User: Which surface of the CRISPR-associated endoribonuclease Cas2 does this minibinder cover?

Target: MFCLVCFDIVDDKVRYKAAKVLKGYGYRVQKSVFECPELTEKQYLKLKDRLENLIDATEDSVRYYRQCRACLGEFEFSGIGEAPSADEYGIL

Starting binder: MSEEERERERLIRRAEEMLRYLERLYEESGVDSSYLEELISDAERSLEEMRRKAREGRSVDFAFAIFFAAFYLFRLSLRRALS

Predicted starting complex, target first:
């Protein structure tokens, strides 16, 4: 599966560590965006688990955009999402 | 205007240019795809969120990352549709 990972991590040290984790799964395409071109489901769940254990769920956000038929333009997140709106659920 | 405000306005202008580019690519492609149209719509909504954050004096960086994701997926998906 193809995945883009967008993040908003407040603490610089945590943000650096998250980027190091993401470099094991893909590569940076923008300041706060990584492309993970070919993840197995197991790799995707492991990536999520590692980031969830690293970030502060009360102030950090990670958003995962998966491109597969079952996904159909849906996204997943870890930590605080921005207050959800209908607009955010329409991305992908 | 502060330097932070100026930087937010630059990023919004960049996103506006990127969105116009996507709209032109779609028009010129001749592709009829509801998925590509939804990606443009997602980019539009993320741009509106950037503007809202800027009016609140807040960072636009995460909203731009979401905008960029829609932009990136659009270009990738259009390339696939044309191949």
């Amino acid at each position: 599966m193809f995945c883009l990972v967008c993040f908003d991590i407040v603490d610089d040290k945590v943000r650096y560590k998250a980027a190091k984790v993401l470099k094991g799964y893909g590569y940076r395409v923008q300041k706060s965006v990584f492309e993970c071109p070919e993840l197995t489901e197991k790799q995707y769940l492991k990536l999520k688990d590692r980031l969830e254990n690293l970030i502060d769920a009360t102030e950090d956000s990670v958003r995962y955009y998966r491109q597969c038929r079952a996904c159909l333009g849906e996204f997943e997140f870890s930590g605080i999402g921005e207050a959800p709106s209908a607009d955010e659920y329409g991305i992908l | 205007m502060s330097e932070e405000e100026r930087e937010r306005e630059r990023l919004i202008r960049r996103a506006e240019e990127m969105l116009r580019y996507l709209e032109r690519l779609y028009e010129e492609s001749g592709v009829d795809s509801s998925y590509l149209e939804e990606l443009i719509s997602d980019a539009e909504r993320s741009l509106e969120e950037m503007r809202r954050k800027a009016r609140e004096g807040r960072s636009v960086d995460f909203a731009f990352a979401i905008f960029f994701a829609a932009f990136y997926l659009f270009r990738l998906s259009l390339r696939r549709a044309l191949s």

Model: Mainly a face of the target's strands and the neighbouring loops. The binder's helix 3 lies across them, with helix 2 alongside. All structures and binding outcomes here are computed, not measured. Each candidate is built on the reference, meaning the best design so far.

User: The binder's R58, in a loop, has no steady contact, while A65 in helix 3 touches target C6. How does R58H with A65H rank against the reference?

Model: The reference is predicted to bind far more strongly. The candidate has no reliable placement; histidine may crowd the space that alanine fits.

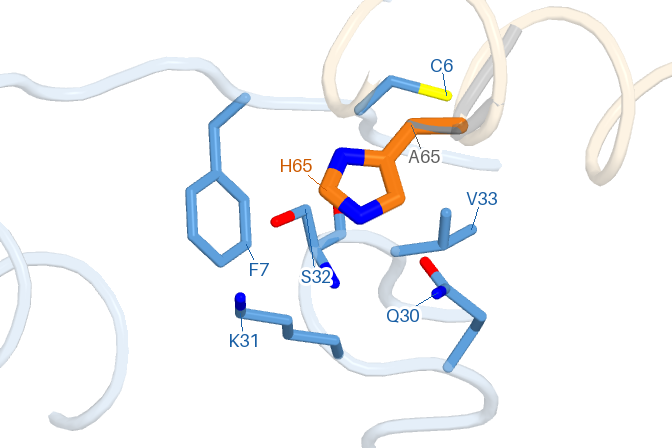
A65H overlaid on the earlier pose near target C6 and Q30 to V33, with the old side chain gray, the new orange and target residues blue. Throughout, dashed lines are the polar contacts of just the one model drawn; only those that persist from model to model count as bonds in the text.

User: How do L39N and D61Y look? L39 in helix 2 has no regular partner, and D61 in helix 3 forms a salt bridge with target K31.

Model: Poor; predicted binding deteriorates sharply, and no convincing pose emerges. Losing the charge pair could be responsible, as could asparagine destabilizing helix 2.

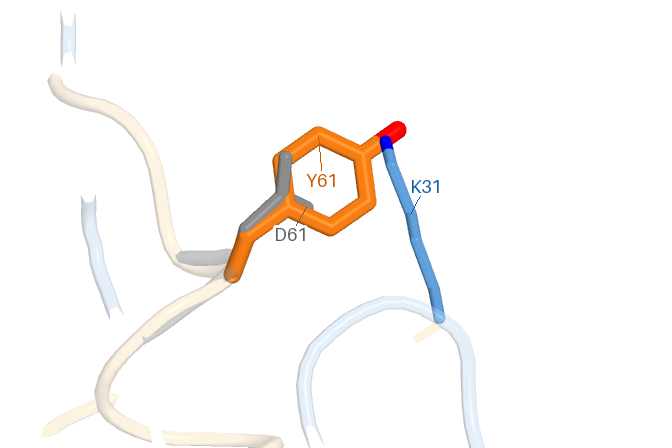
D61Y overlaid on the earlier pose beside target K31.

User: What is your verdict on E38H with F62W? E38 in helix 2 makes no lasting contact; F62 in helix 3 meets target C6, F7, D8, S61 and E82.

Model: A predicted help, and both carry forward. H38 reaches target G90 and I91, while W62 trades target E82 for R63. Binder A65 loses its packing against target C6. The broader tryptophan ring may cover the strands better, but either substitution could supply the gain.

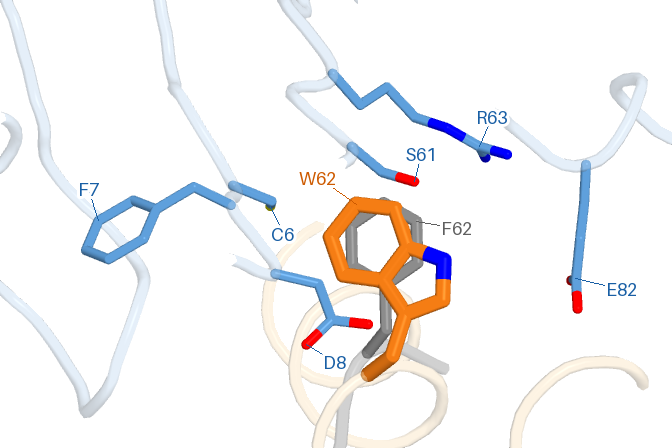
F62W among target C6, F7, D8, S61, R63 and E82.

User: Rank S41N with F68I. S41 in helix 2 has no steady partner; F68 in helix 3 rests on target V29, Q30 and V33.

Model: The reference is much stronger in the prediction. I68 keeps target Q30 and V33 but misses V29, although binder A65 regains target C6. The shorter, branched isoleucine probably cannot span this patch as the ring does.

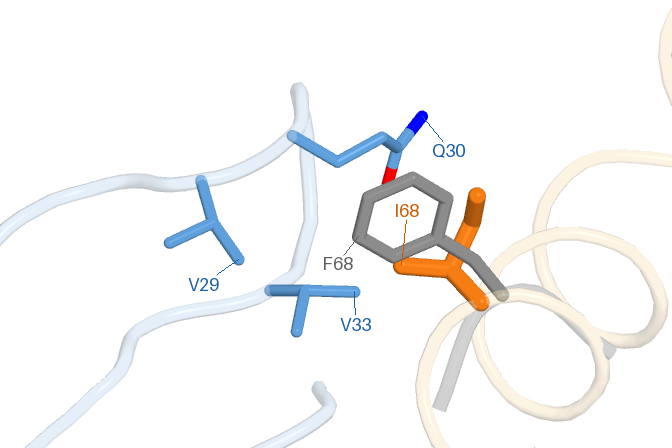
F68I beside target V29, Q30 and V33.

User: How do H38M and W62F look? H38 touches target G90 and I91, and W62 covers target C6, F7, D8, S61 and R63.

Model: Poor; modelled binding weakens. The pose shifts, M38 finds no steady partner, and binder L73 picks up target F2. F62 keeps the tryptophan's neighbours. Either the smaller ring or the missing histidine contacts could explain the decline.

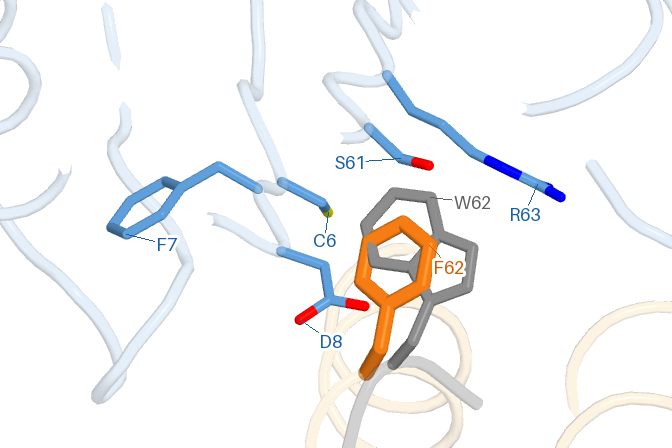
W62F among target C6, F7, D8, S61 and R63.

User: Are D42E, E49V and F71Y a help or a hindrance? In helix 2, D42 lies near target E88 and E49 near target E82. F71 in helix 3 has no regular contact.

Model: A help to predicted binding, so all three stay. V49 settles against target P84 and S85, while E42 and Y71 make no lasting contact. Less repulsion between acidic side chains is a plausible reason, though no substitution is tested alone.

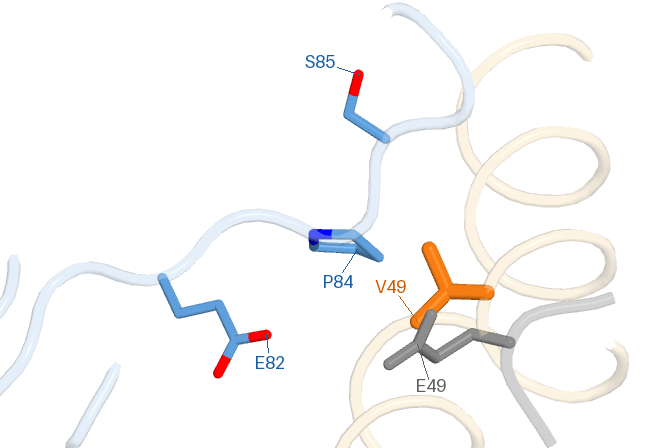
E49V near target E82, P84 and S85.

User: Rank F68L with L73V, both in helix 3. F68 covers target V29, Q30 and V33; L73 meets target F2, L4, Y65 and Q67.

Model: The reference is expected to bind far better. The candidate cannot be placed with confidence, perhaps because shrinking both side chains removes too much hydrophobic surface.

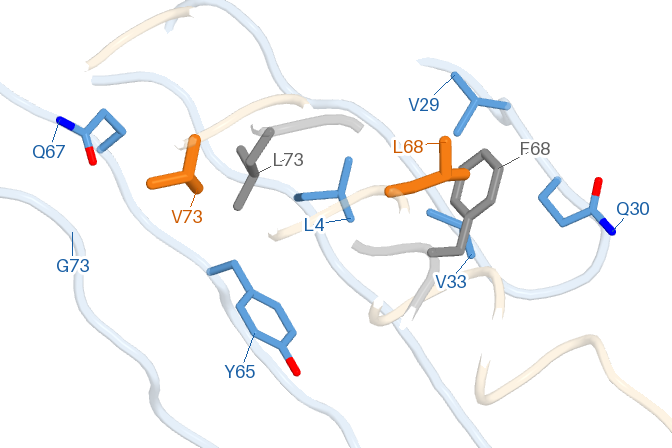
F68L and L73V with target L4, V29, Q30, V33, Y65 and Q67.

User: How do H38Q and A65F look? H38 now just grazes target G73, and A65 brushes target C6, S32 and V33.

Model: Poor; computed binding declines. Q38 still grazes target G73, and F65 presses against target Q30, K31, S32 and V33, but binder V49 loses target S85. The bulky ring may gain local contact at the expense of the overall fit.

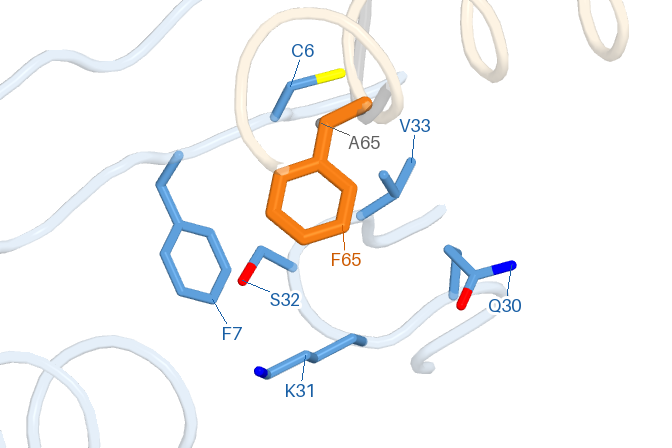
A65F beside target C6, Q30, K31, S32 and V33.

User: Your verdict on E9R in helix 1 with A70L in helix 3? Neither original residue steadily touches the target.

Model: A predicted help, and both join the reference. L70 lies against target Y65, while R9 has no partner. Binder H38 gains a hydrogen bond to the target's L72 backbone, binder R80 meets target Q67, and binder L73 leaves target L4 and Y65. Leucine covering the aromatic ring seems the likelier cause, though R9 may contribute indirectly.

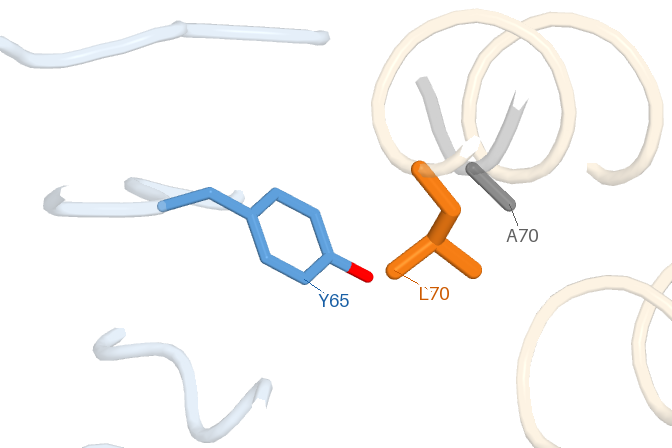
A70L beside target Y65.

User: Rank Y35D, E56S and F68I together. In helix 2, Y35 rests on target L72 and E56 skims target G90; F68 covers target V29, Q30 and V33.

Model: The reference leads by a wide predicted margin. No dependable pose emerges for the candidate. Losing two aromatic side chains and putting a charge by a leucine could both hurt.

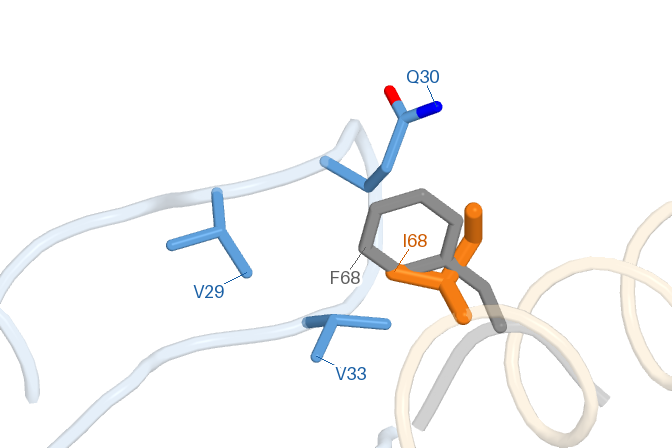
F68I with target V29, Q30 and V33.

User: How do R20E, V49E and R80A look? R20 in helix 1 and, by now, V49 lack steady contacts. R80 in helix 3 lies against target Q67 and hydrogen bonds to it.

Model: Poor; predicted binding falls. E20 and A80 have no partners, and E49 only brushes target P84. The lost hydrogen bond may matter, as may returning a negative charge to an acidic neighbourhood.

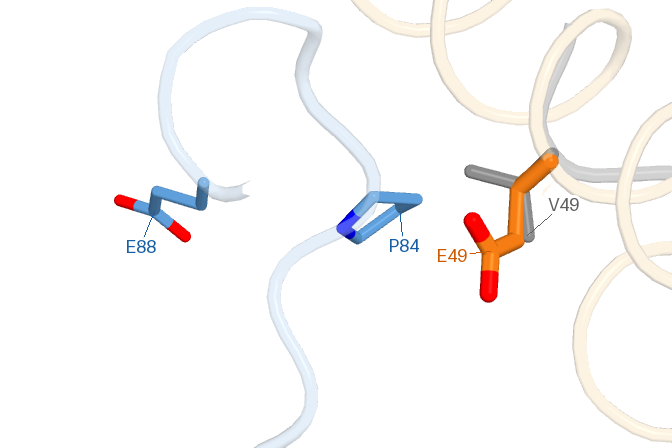
V49E near target P84 and E88.

User: Is E56Y with A69G a help or a hindrance? E56 skims target G90, and A69 in helix 3 sits against target Y65.

Model: A large hindrance, as modelled. Y56 has no steady contact, and G69 only grazes target L4, C6 and V33. Binder W62 gains target P84, but binder R80 loses its packing with target Q67. Glycine probably loosens the helix as well as removing a well-placed methyl group.

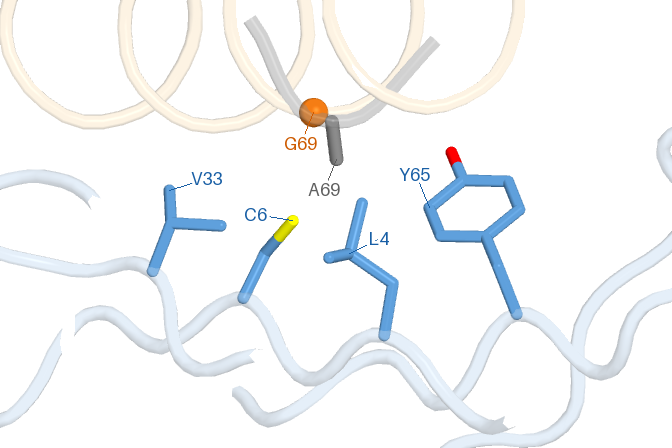
A69G among target L4, C6, V33 and Y65.

User: Rank H38R with W62F. H38 touches target L72 and hydrogen bonds to its backbone; W62 covers target C6, F7, D8, S61 and R63.

Model: The reference is predicted to be much stronger. F62 keeps those neighbours, but R38 holds nothing steadily. Binder L73 gains target F2, while binder R80 stops packing against target Q67. Arginine may be too long to replace histidine's hydrogen bond, though the smaller ring could also cost.

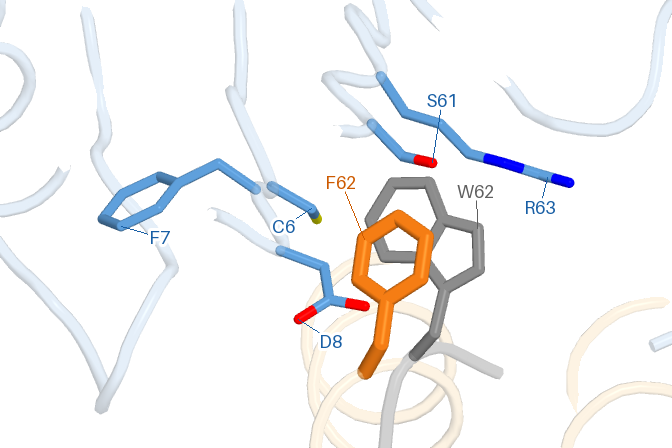
W62F beside target C6, F7, D8, S61 and R63.

User: How do E56Q and R58E look? E56 lightly touches target G90, and R58 has no regular partner.

Model: Unremarkable, with predicted binding about the same, so the reference stays. Neither new residue engages the target, which probably explains the tolerance for altered charge.

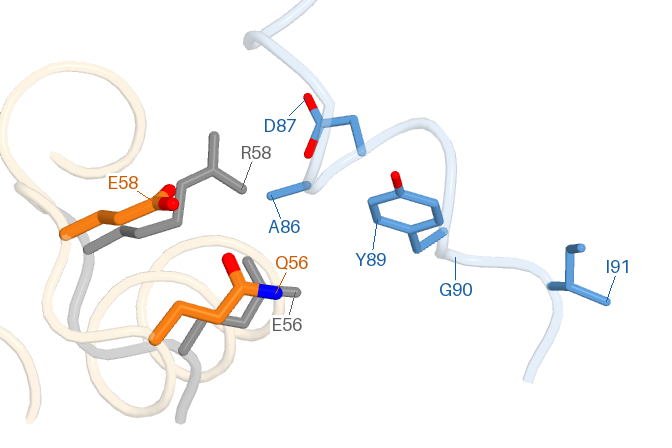
E56Q and R58E near target D87, Y89, G90 and I91.

User: Your verdict on E56L with I66M? E56 skims target G90, and I66 in helix 3 leans on target R63.

Model: A major hindrance in the prediction. L56 has no partner and M66 still meets target R63, but the pose moves and binder H38 loses its hydrogen bond to target L72. Flexible methionine may seat the helix differently, though the local contacts do not explain so large a drop.

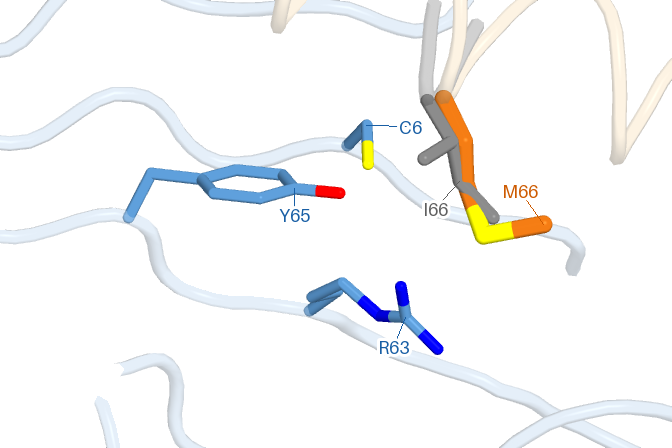
I66M beside target C6, R63 and Y65.

User: Rank Y35A, H38Y and R45Y, all in helix 2. Y35 and H38 rest on target L72, H38 also bonds to its backbone, and R45 grazes target E88.

Model: The reference is computed to bind far more strongly. None of the new residues makes steady contact, and the binder shifts: its L73 regains target L4 and Y65, while its R80 lets go of target Q67. Helix 2 has probably lost a foothold.

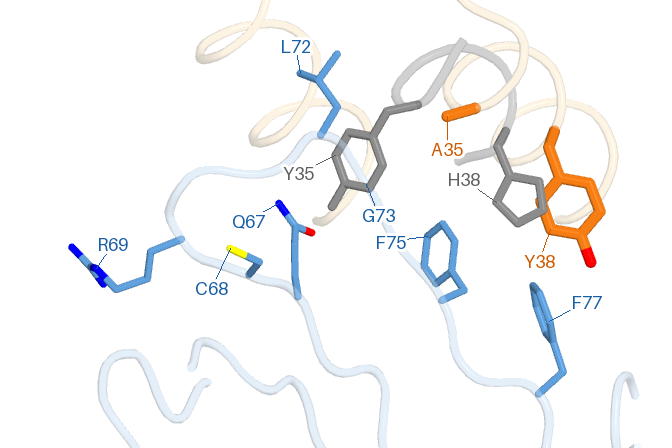
Y35A and H38Y near target Q67, C68, R69, L72 and G73.

User: Which design is best overall?

Model: The one carrying E9R, E38H, D42E, E49V, F62W, A70L and F71Y. It is predicted to bind far better than the start, with a confidently modelled interface.

Its sequence: MSEEERERRRLIRRAEEMLRYLERLYEESGVDSSYLEHLISEAERSLEVMRRKAREGRSVDWAFAIFFALYYLFRLSLRRALS

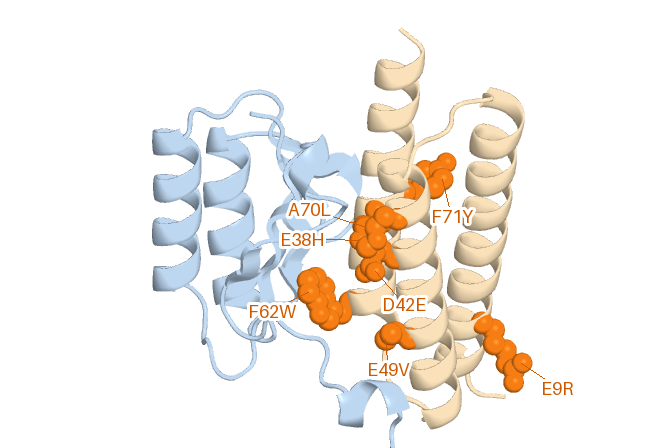
The final complex, with the target pale blue, the binder pale orange and side chains that differ from the start as orange spheres.

User: What does this target want from a binder?

Model: The predictions favor a helix that mixes large and small side chains against the strands. That means tryptophan at binder position 62 over target C6 to D8, phenylalanine at 68 across target V29, Q30 and V33, isoleucine at 66 against target R63, leucine at 70 against target Y65, and alanines at 65 and 69. Binder Y72 hydrogen bonds to target E35 and binder L76 covers target F2, though neither is varied.

Around that core, they favor binder Y35 and H38 against target L72, binder D61 paired with target K31, and binder S77 and R80 bonding to target Q67. Near the target's acidic tail, the best model has a neutral residue at binder position 49, with binder R52 reaching the target's E88 backbone and binder K53 pairing with target D87.

They disfavor bulk at binder position 65, glycine at 69, aliphatic replacements at 68 and an acid at 49. Because every candidate combines substitutions, each of these preferences remains an inference.